The target was a DUF3572 domain-containing protein from Hyphomicrobiales, possibly a single domain of it, and the binder was a 125-residue nanobody. All structures and binding effects described here were computed, not measured.

Target sequence: MIANQEEAEELAIEALGFIAQDNELTGRFLALTGLAGDDIRQAVATPGFQAGVLEFLLSHEPTLLAFCSAALKDPQQVAQAFALLPGGKHIER

Starting design: EVQLQASGGGFVQPGGSLRLSCAASGYLFEFISMGWFRQAPGKEREFVSAILGGGSSTTYYADSVKGRFTISRDNSKNTVYLQMNSLRAEDTATYYCAPAKGNPGLSSPAQYTYWGQGTQVTVSS

Residues are numbered sequentially along each chain, not by an antibody scheme. The starting design sat on a largely helical surface. In CDR1, Y27, L28, F31 and I32 covered a mostly nonpolar patch formed by target L16, A20, G37, I40 and V44, and E30 made a salt bridge with target R41. CDR3 reached target E14, Q21 and A70 to L72, while framework residues E1 and V2 met target N23 and Q21. Each mutant was built on the best design so far, the current lead, and compared with it.

## Mutant 1: I32T/T113A

In CDR1, I32 rested against target A20 and Q21, and in CDR3, T113 hydrogen-bonded to that same glutamine. With both replaced, predicted binding was greatly reduced. T32 formed a hydrogen bond to the backbone of target G17, but A113 made no lasting contact, and binder K101 lost target A70. The new bond probably could not make up for the lost contacts around target Q21, although the two mutations were not tested separately.

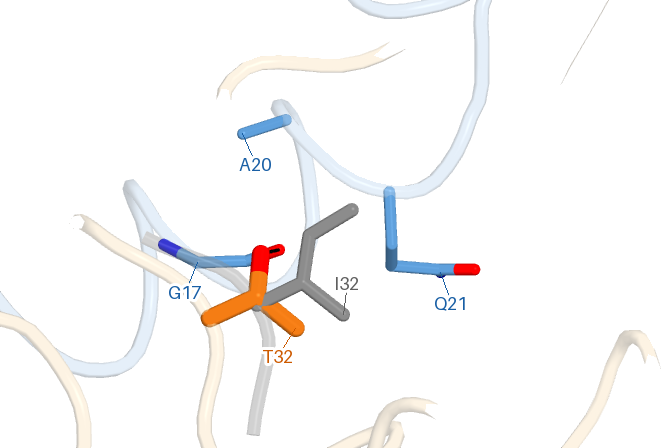
I32T beside target G17, A20 and Q21, with the old side chain in gray, the new one in orange and target residues in blue. Throughout, dashed lines are the polar contacts of just the one model drawn; the description keeps to bonds found in a majority of the models.

## Mutant 2: P99S/N103I

Both positions lay in CDR3, where P99 touched target Q21 and N103 lay against target E14, bonding to it through the binder backbone. Predicted binding was reduced. S99 gained a hydrogen bond to target Q21, and I103 kept both kinds of contact with target E14, so the contacts did not explain the result. Losing proline's rigidity or placing a nonpolar group beside a carboxylate may have been costly.

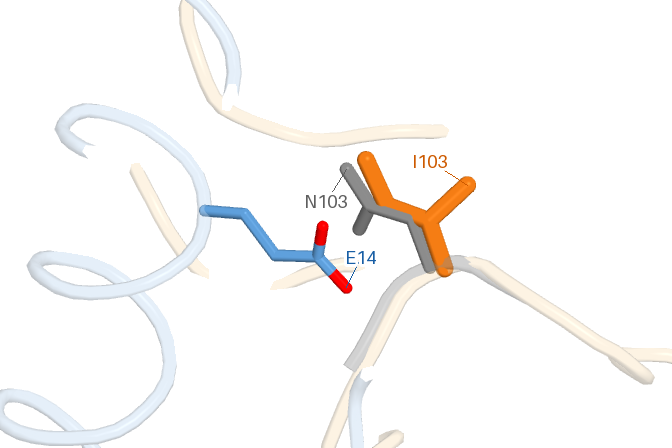
N103I next to target E14.

## Mutant 3: F31V/N103S

F31 in CDR1 lay against target L16 and V44, and N103 engaged target E14. The pair of mutations sharply reduced predicted binding, and the complex could no longer be modelled reliably. Valine may be too short to fill the space between the two nonpolar target residues, but a contribution from N103S could not be excluded.

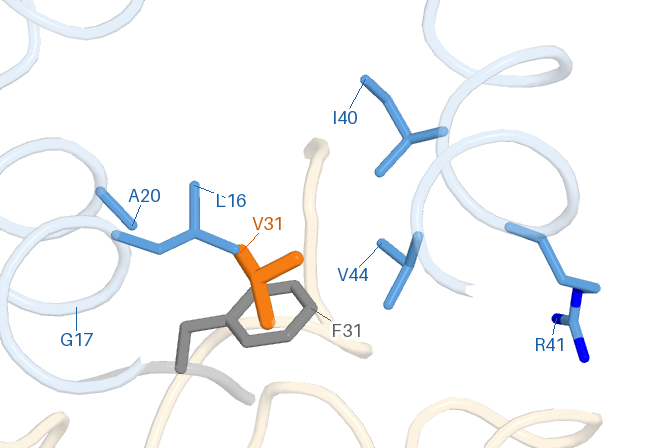
F31V among target L16, A20, I40 and V44.

## Mutant 4: Y27L

Y27 in CDR1 contacted target G37. Leucine at this position improved predicted binding, and the mutant became the current lead. L27 settled against target T26, while the backbone hydrogen bond from binder A100 to target Q21 disappeared. A smaller aliphatic side chain may have fitted this edge of the site more easily than the phenol ring.

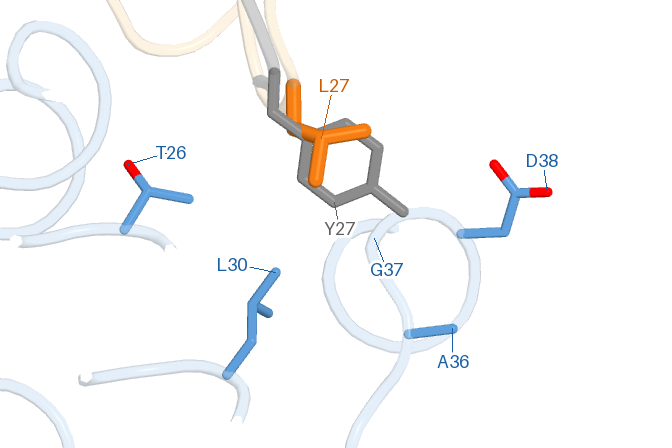
Y27L near target T26, L30 and G37.

## Mutant 5: P104W

P104 in CDR3 sat against target A71 and L72, where a helix gives way to a loop. Predicted binding fell steeply with tryptophan, and no dependable pose was found. The indole ring may have been too large for this spot, and the loop also lost the backbone restraint that proline provides.

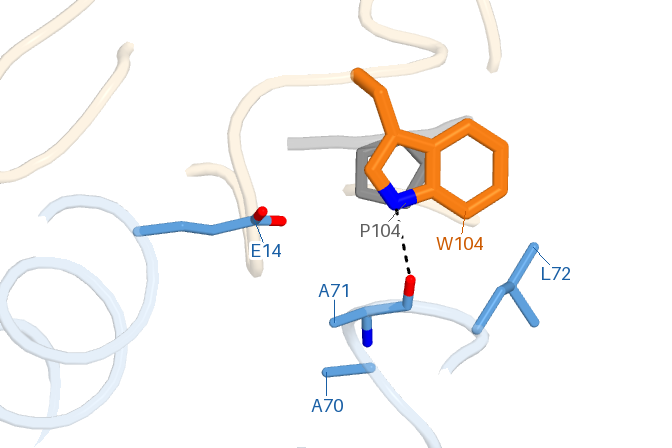
P104W beside target E14, A70, A71 and L72.

## Mutant 6: G102D

G102 in CDR3 only grazed target E14 and A70. Aspartate greatly reduced predicted binding and left the binder's placement uncertain. The loop may have had no room for a side chain here, or may have needed a backbone shape that favors glycine. Repulsion from target E14 could have added to the cost.

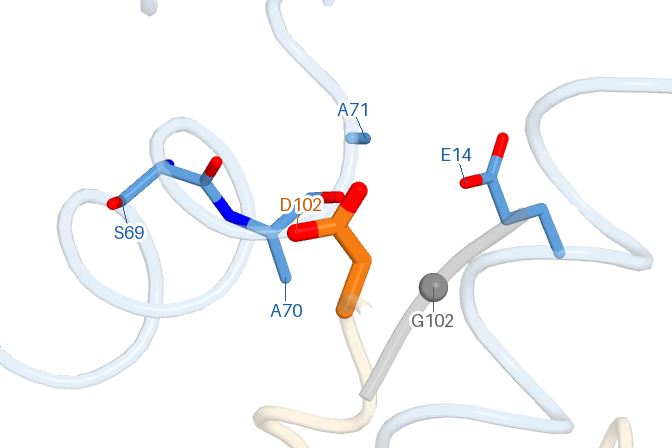
G102D overlaid on the earlier design's pose, near target E14, A70 and A71.

## Mutant 7: L52G

L52 in CDR2 had no persistent contact with the target. Predicted binding was much reduced by the change to glycine, with no trustworthy model of the complex. Target contacts offered no explanation. The leucine may have supported the neighboring loops from within the nanobody.

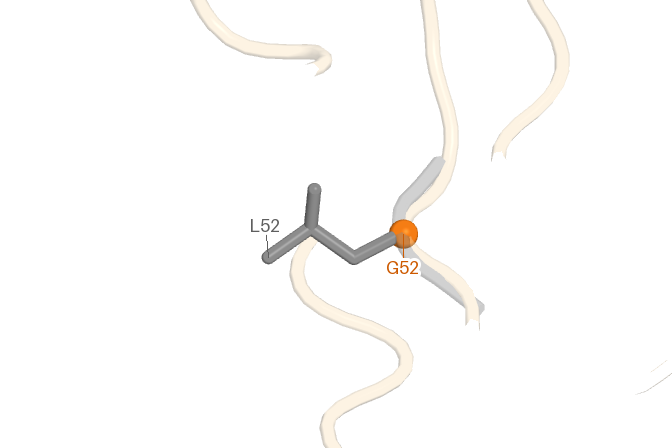
L52G overlaid on the earlier design's pose, with no target residue close enough to be drawn.

## Mutant 8: G102M

This mutation put a flexible, uncharged side chain in place of G102, which brushed target E14 and A70. Predicted binding was again greatly reduced, and the pose was unresolved. Since methionine and aspartate both fared badly, charge alone was an unlikely cause. Tight space or a need for glycine's backbone freedom would fit both results.

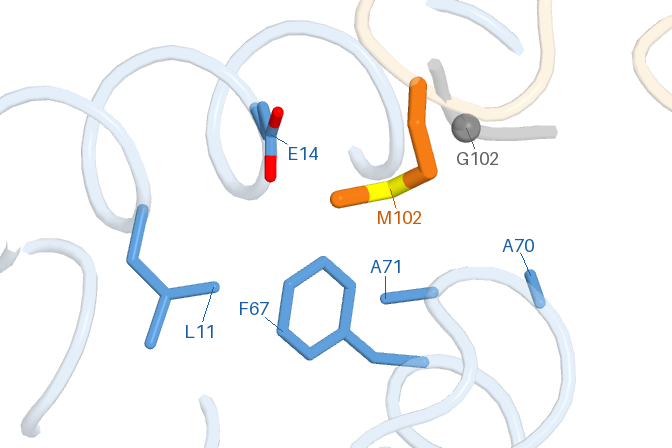
G102M near target L11, E14, F67, A70 and A71.

## Mutant 9: K101N

In the current lead, K101 of CDR3 made only glancing contact with target F18, Q21 and A70. Asparagine caused a large reduction in predicted binding. N101 just reached target Q21, and the binder shifted. Binder F31 gained target I40, but the backbone hydrogen bonds from E1 to target N23 and from N103 to target E14 were lost, as was the contact of P104 with target L72. The lysine's length or charge may have helped to position CDR3.

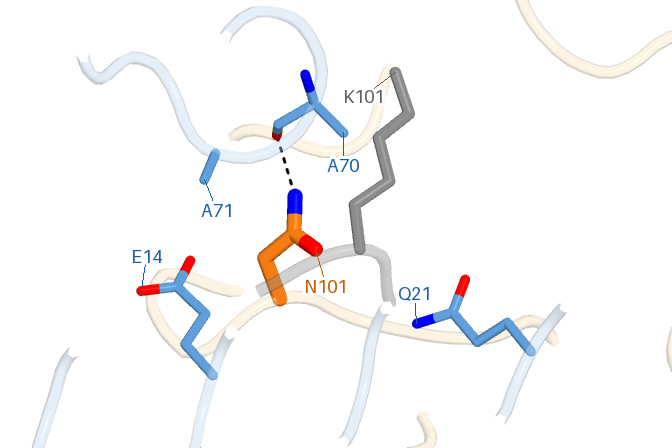
K101N near target E14, Q21, A70 and A71, with the old binder overlaid on the new pose.

## Mutant 10: G54Q/P104L

G54 in CDR2 lightly touched target I13, and P104 lay against target A71 and L72. Together the mutations greatly reduced predicted binding, and no reliable pose emerged. Each replaced a residue with unusual backbone properties, so either loop might have been distorted. The effect could not be assigned to one of them.

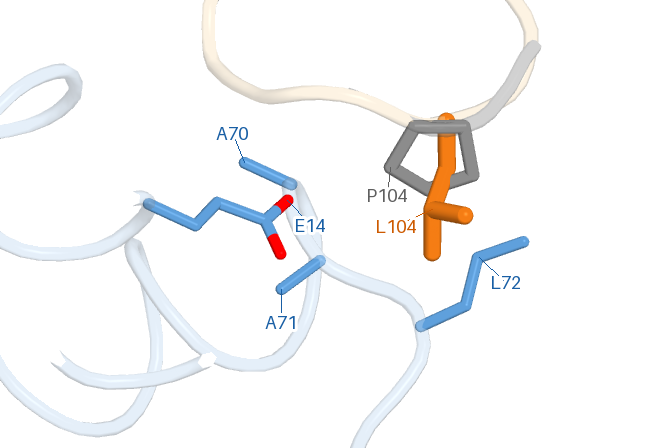
P104L overlaid on the earlier design's pose, beside target A70, A71 and L72.

## Mutant 11: G54A

Here only a methyl group was added to G54, at the fringe of target I13. Predicted binding dropped sharply, and the binder could not be placed with confidence. Such a large response to a small change suggested that CDR2 needed a glycine conformation or very close clearance here. The same constraint could have affected G54Q in the previous mutant.

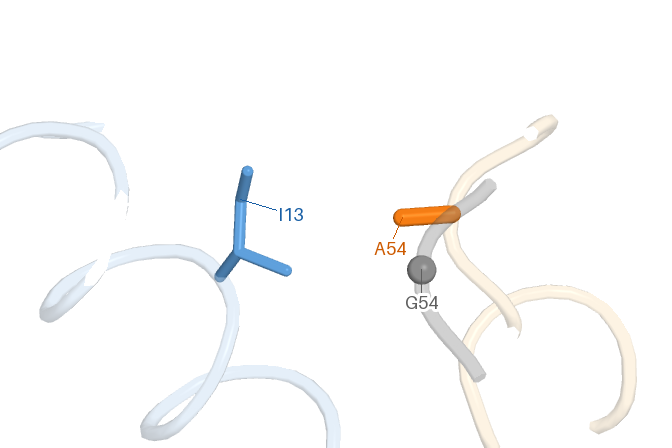
G54A next to target I13.

## Mutant 12: L27Y/Q111N

L27 rested on target T26, and Q111 in CDR3 hydrogen-bonded to the backbone of target A70. Restoring the tyrosine while shortening the glutamine strongly reduced predicted binding. Y27 now touched target L30, and binder A100 regained its backbone bond to target Q21, but N111 made no stable contact. Asparagine, one methylene shorter, probably could not reach the target backbone. Tyrosine had already been the less favorable residue at position 27, so both mutations may have contributed.

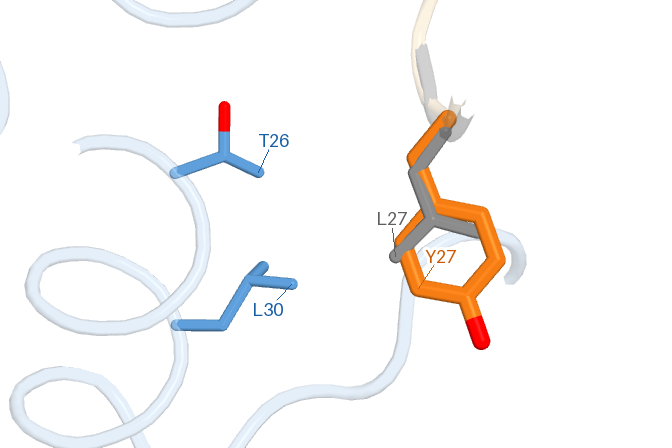
L27Y beside target T26 and L30.

## Mutant 13: E30Y/F31E

E30 formed a salt bridge with target R41 and lay along it, while F31 contacted target L16 and V44. Predicted binding was greatly reduced, and the models gave no credible pose. In effect, the acidic and aromatic residues had traded places. This probably deprived the arginine of its partner and put a charge against a nonpolar patch, though neither effect was isolated.

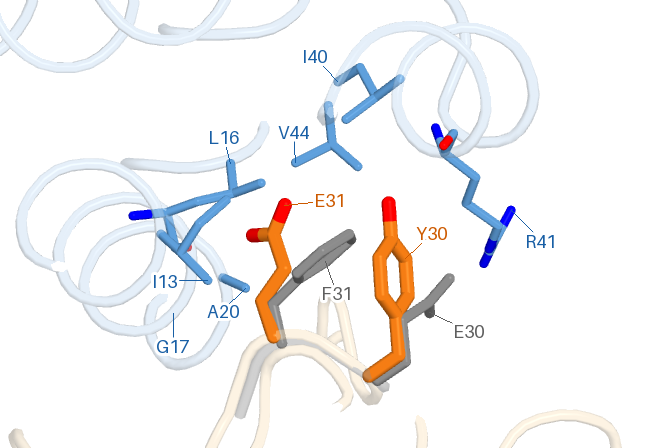
E30Y/F31E overlaid on the earlier design's pose, near target L16, R41 and V44.

## Mutant 14: L28V

L28 in CDR1 spanned target A20 and I40. With valine, predicted binding was much reduced. V28 kept only target I40, and the binder moved: E30 gained target I40 and V44, and F31 gained target A20. Meanwhile, E1 lost its backbone bond to target N23, and V2 and I32 left target Q21. The shorter, beta-branched side chain apparently could not bridge the two target helices.

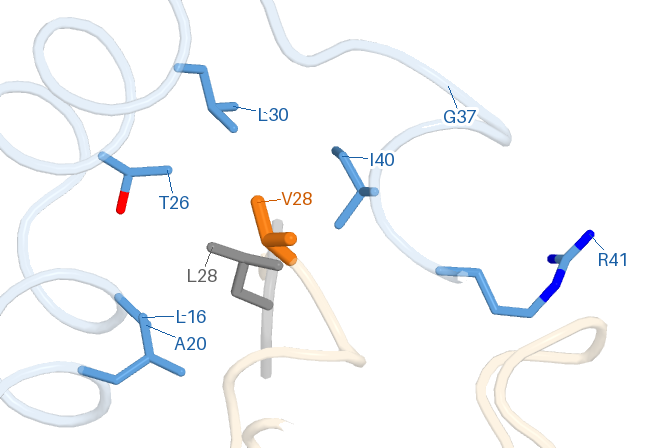
L28V among target L16, A20, T26 and I40.

## Mutant 15: L28D

The same leucine, lying against target A20 and I40, was changed to aspartate. A large reduction in predicted binding followed, with no well-defined pose. Burying a carboxylate among nonpolar residues was probably costly. Together with the valine result, this suggested that the position needed both reach and hydrophobicity.

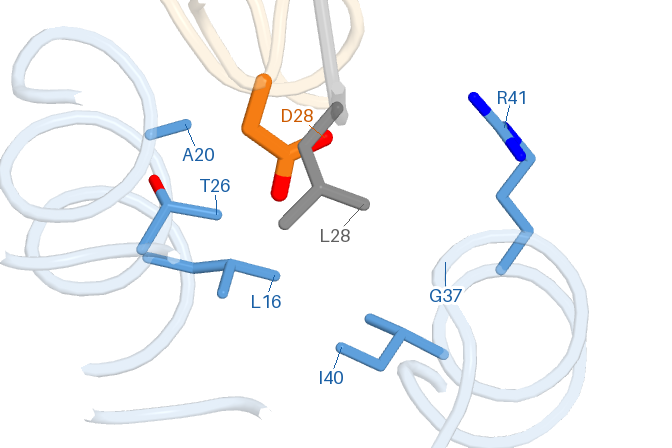
L28D overlaid on the earlier design's pose, near target L16, A20 and I40.

## Mutant 16: G26K/F31Y

Both mutations fell in CDR1, where G26 had no regular target contact and F31 lay against target L16 and V44. Predicted binding was improved, and this mutant, which retained Y27L, became the current lead. K26 ran along target Q21 and hydrogen-bonded to target N23 and the backbone of target A20. Y31 kept the phenylalanine's contacts and added target I13, while binder L27 gained target G37. The lysine appeared to use a polar rim and the tyrosine to extend the aromatic contact, but their shares of the gain were unknown.

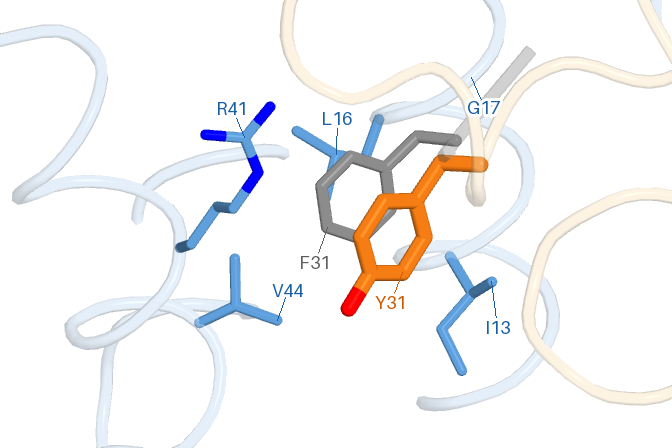
F31Y among target I13, L16, R41 and V44.

## Mutant 17: L28F/P99R

In the current lead, L28 contacted target L16 and I40, and P99 only skimmed target Q21. These mutations reduced predicted binding. F28 added target A20, and R99 lay against target Q21 and bonded to its backbone. Binder K26 left that glutamine, gaining contact with target A20 and a hydrogen bond to target T26. Binder L27 moved from target G37 to target L30, and the salt bridge from E30 to target R41 was lost. The bulkier residues may have displaced CDR1 enough to outweigh their new contacts, but neither was tested alone.

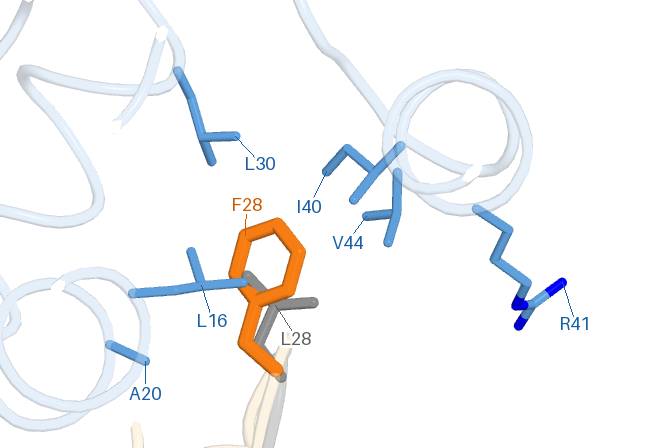
L28F among target L16, A20, L30 and I40.

## Final design

The best design overall was mutant 16, which carried G26K/Y27L/F31Y. Its predicted binding was greatly improved over the starting design, and its interface was modelled with confidence.

Final sequence: EVQLQASGGGFVQPGGSLRLSCAASKLLFEYISMGWFRQAPGKEREFVSAILGGGSSTTYYADSVKGRFTISRDNSKNTVYLQMNSLRAEDTATYYCAPAKGNPGLSSPAQYTYWGQGTQVTVSS

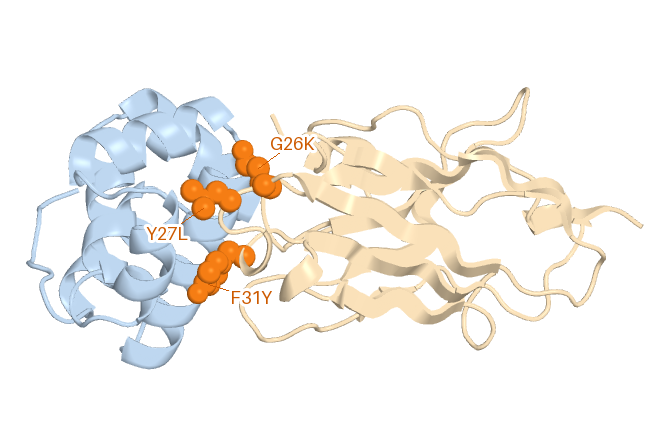
The whole final complex, with the target in pale blue, the binder in pale orange and the side chains that differ from the start as orange spheres.

## What the predictions favored

The predictions favored nonpolar CDR1 side chains over the target's helical patch. L27 met target G37 and I40, L28 met target L16 and I40, and I32 met target A20 and Q21. An aromatic residue at position 31 covered target L16 and V44, with tyrosine also reaching target I13.

Around this core, the favored design supplied polar partners: E30 for target R41, K26 for target N23 and the A20 backbone, T113 for target Q21, and Q111 for the backbone of target A70. The backbones of E1 and N103 bonded to target N23 and E14, respectively, and the compact P104 sat against target A70 to L72. Support for several of these choices came only from paired mutations.

The predictions argued against a shorter or acidic residue at binder position 28, a bulky one at 104, and added side chains at G54 or G102. They also favored keeping L52 and K101, although these made little or no contact with the target. Extra hydrogen bonds alone did not ensure better predicted binding, and the improvements came from CDR1 mutations that left the rest of the interface largely in place.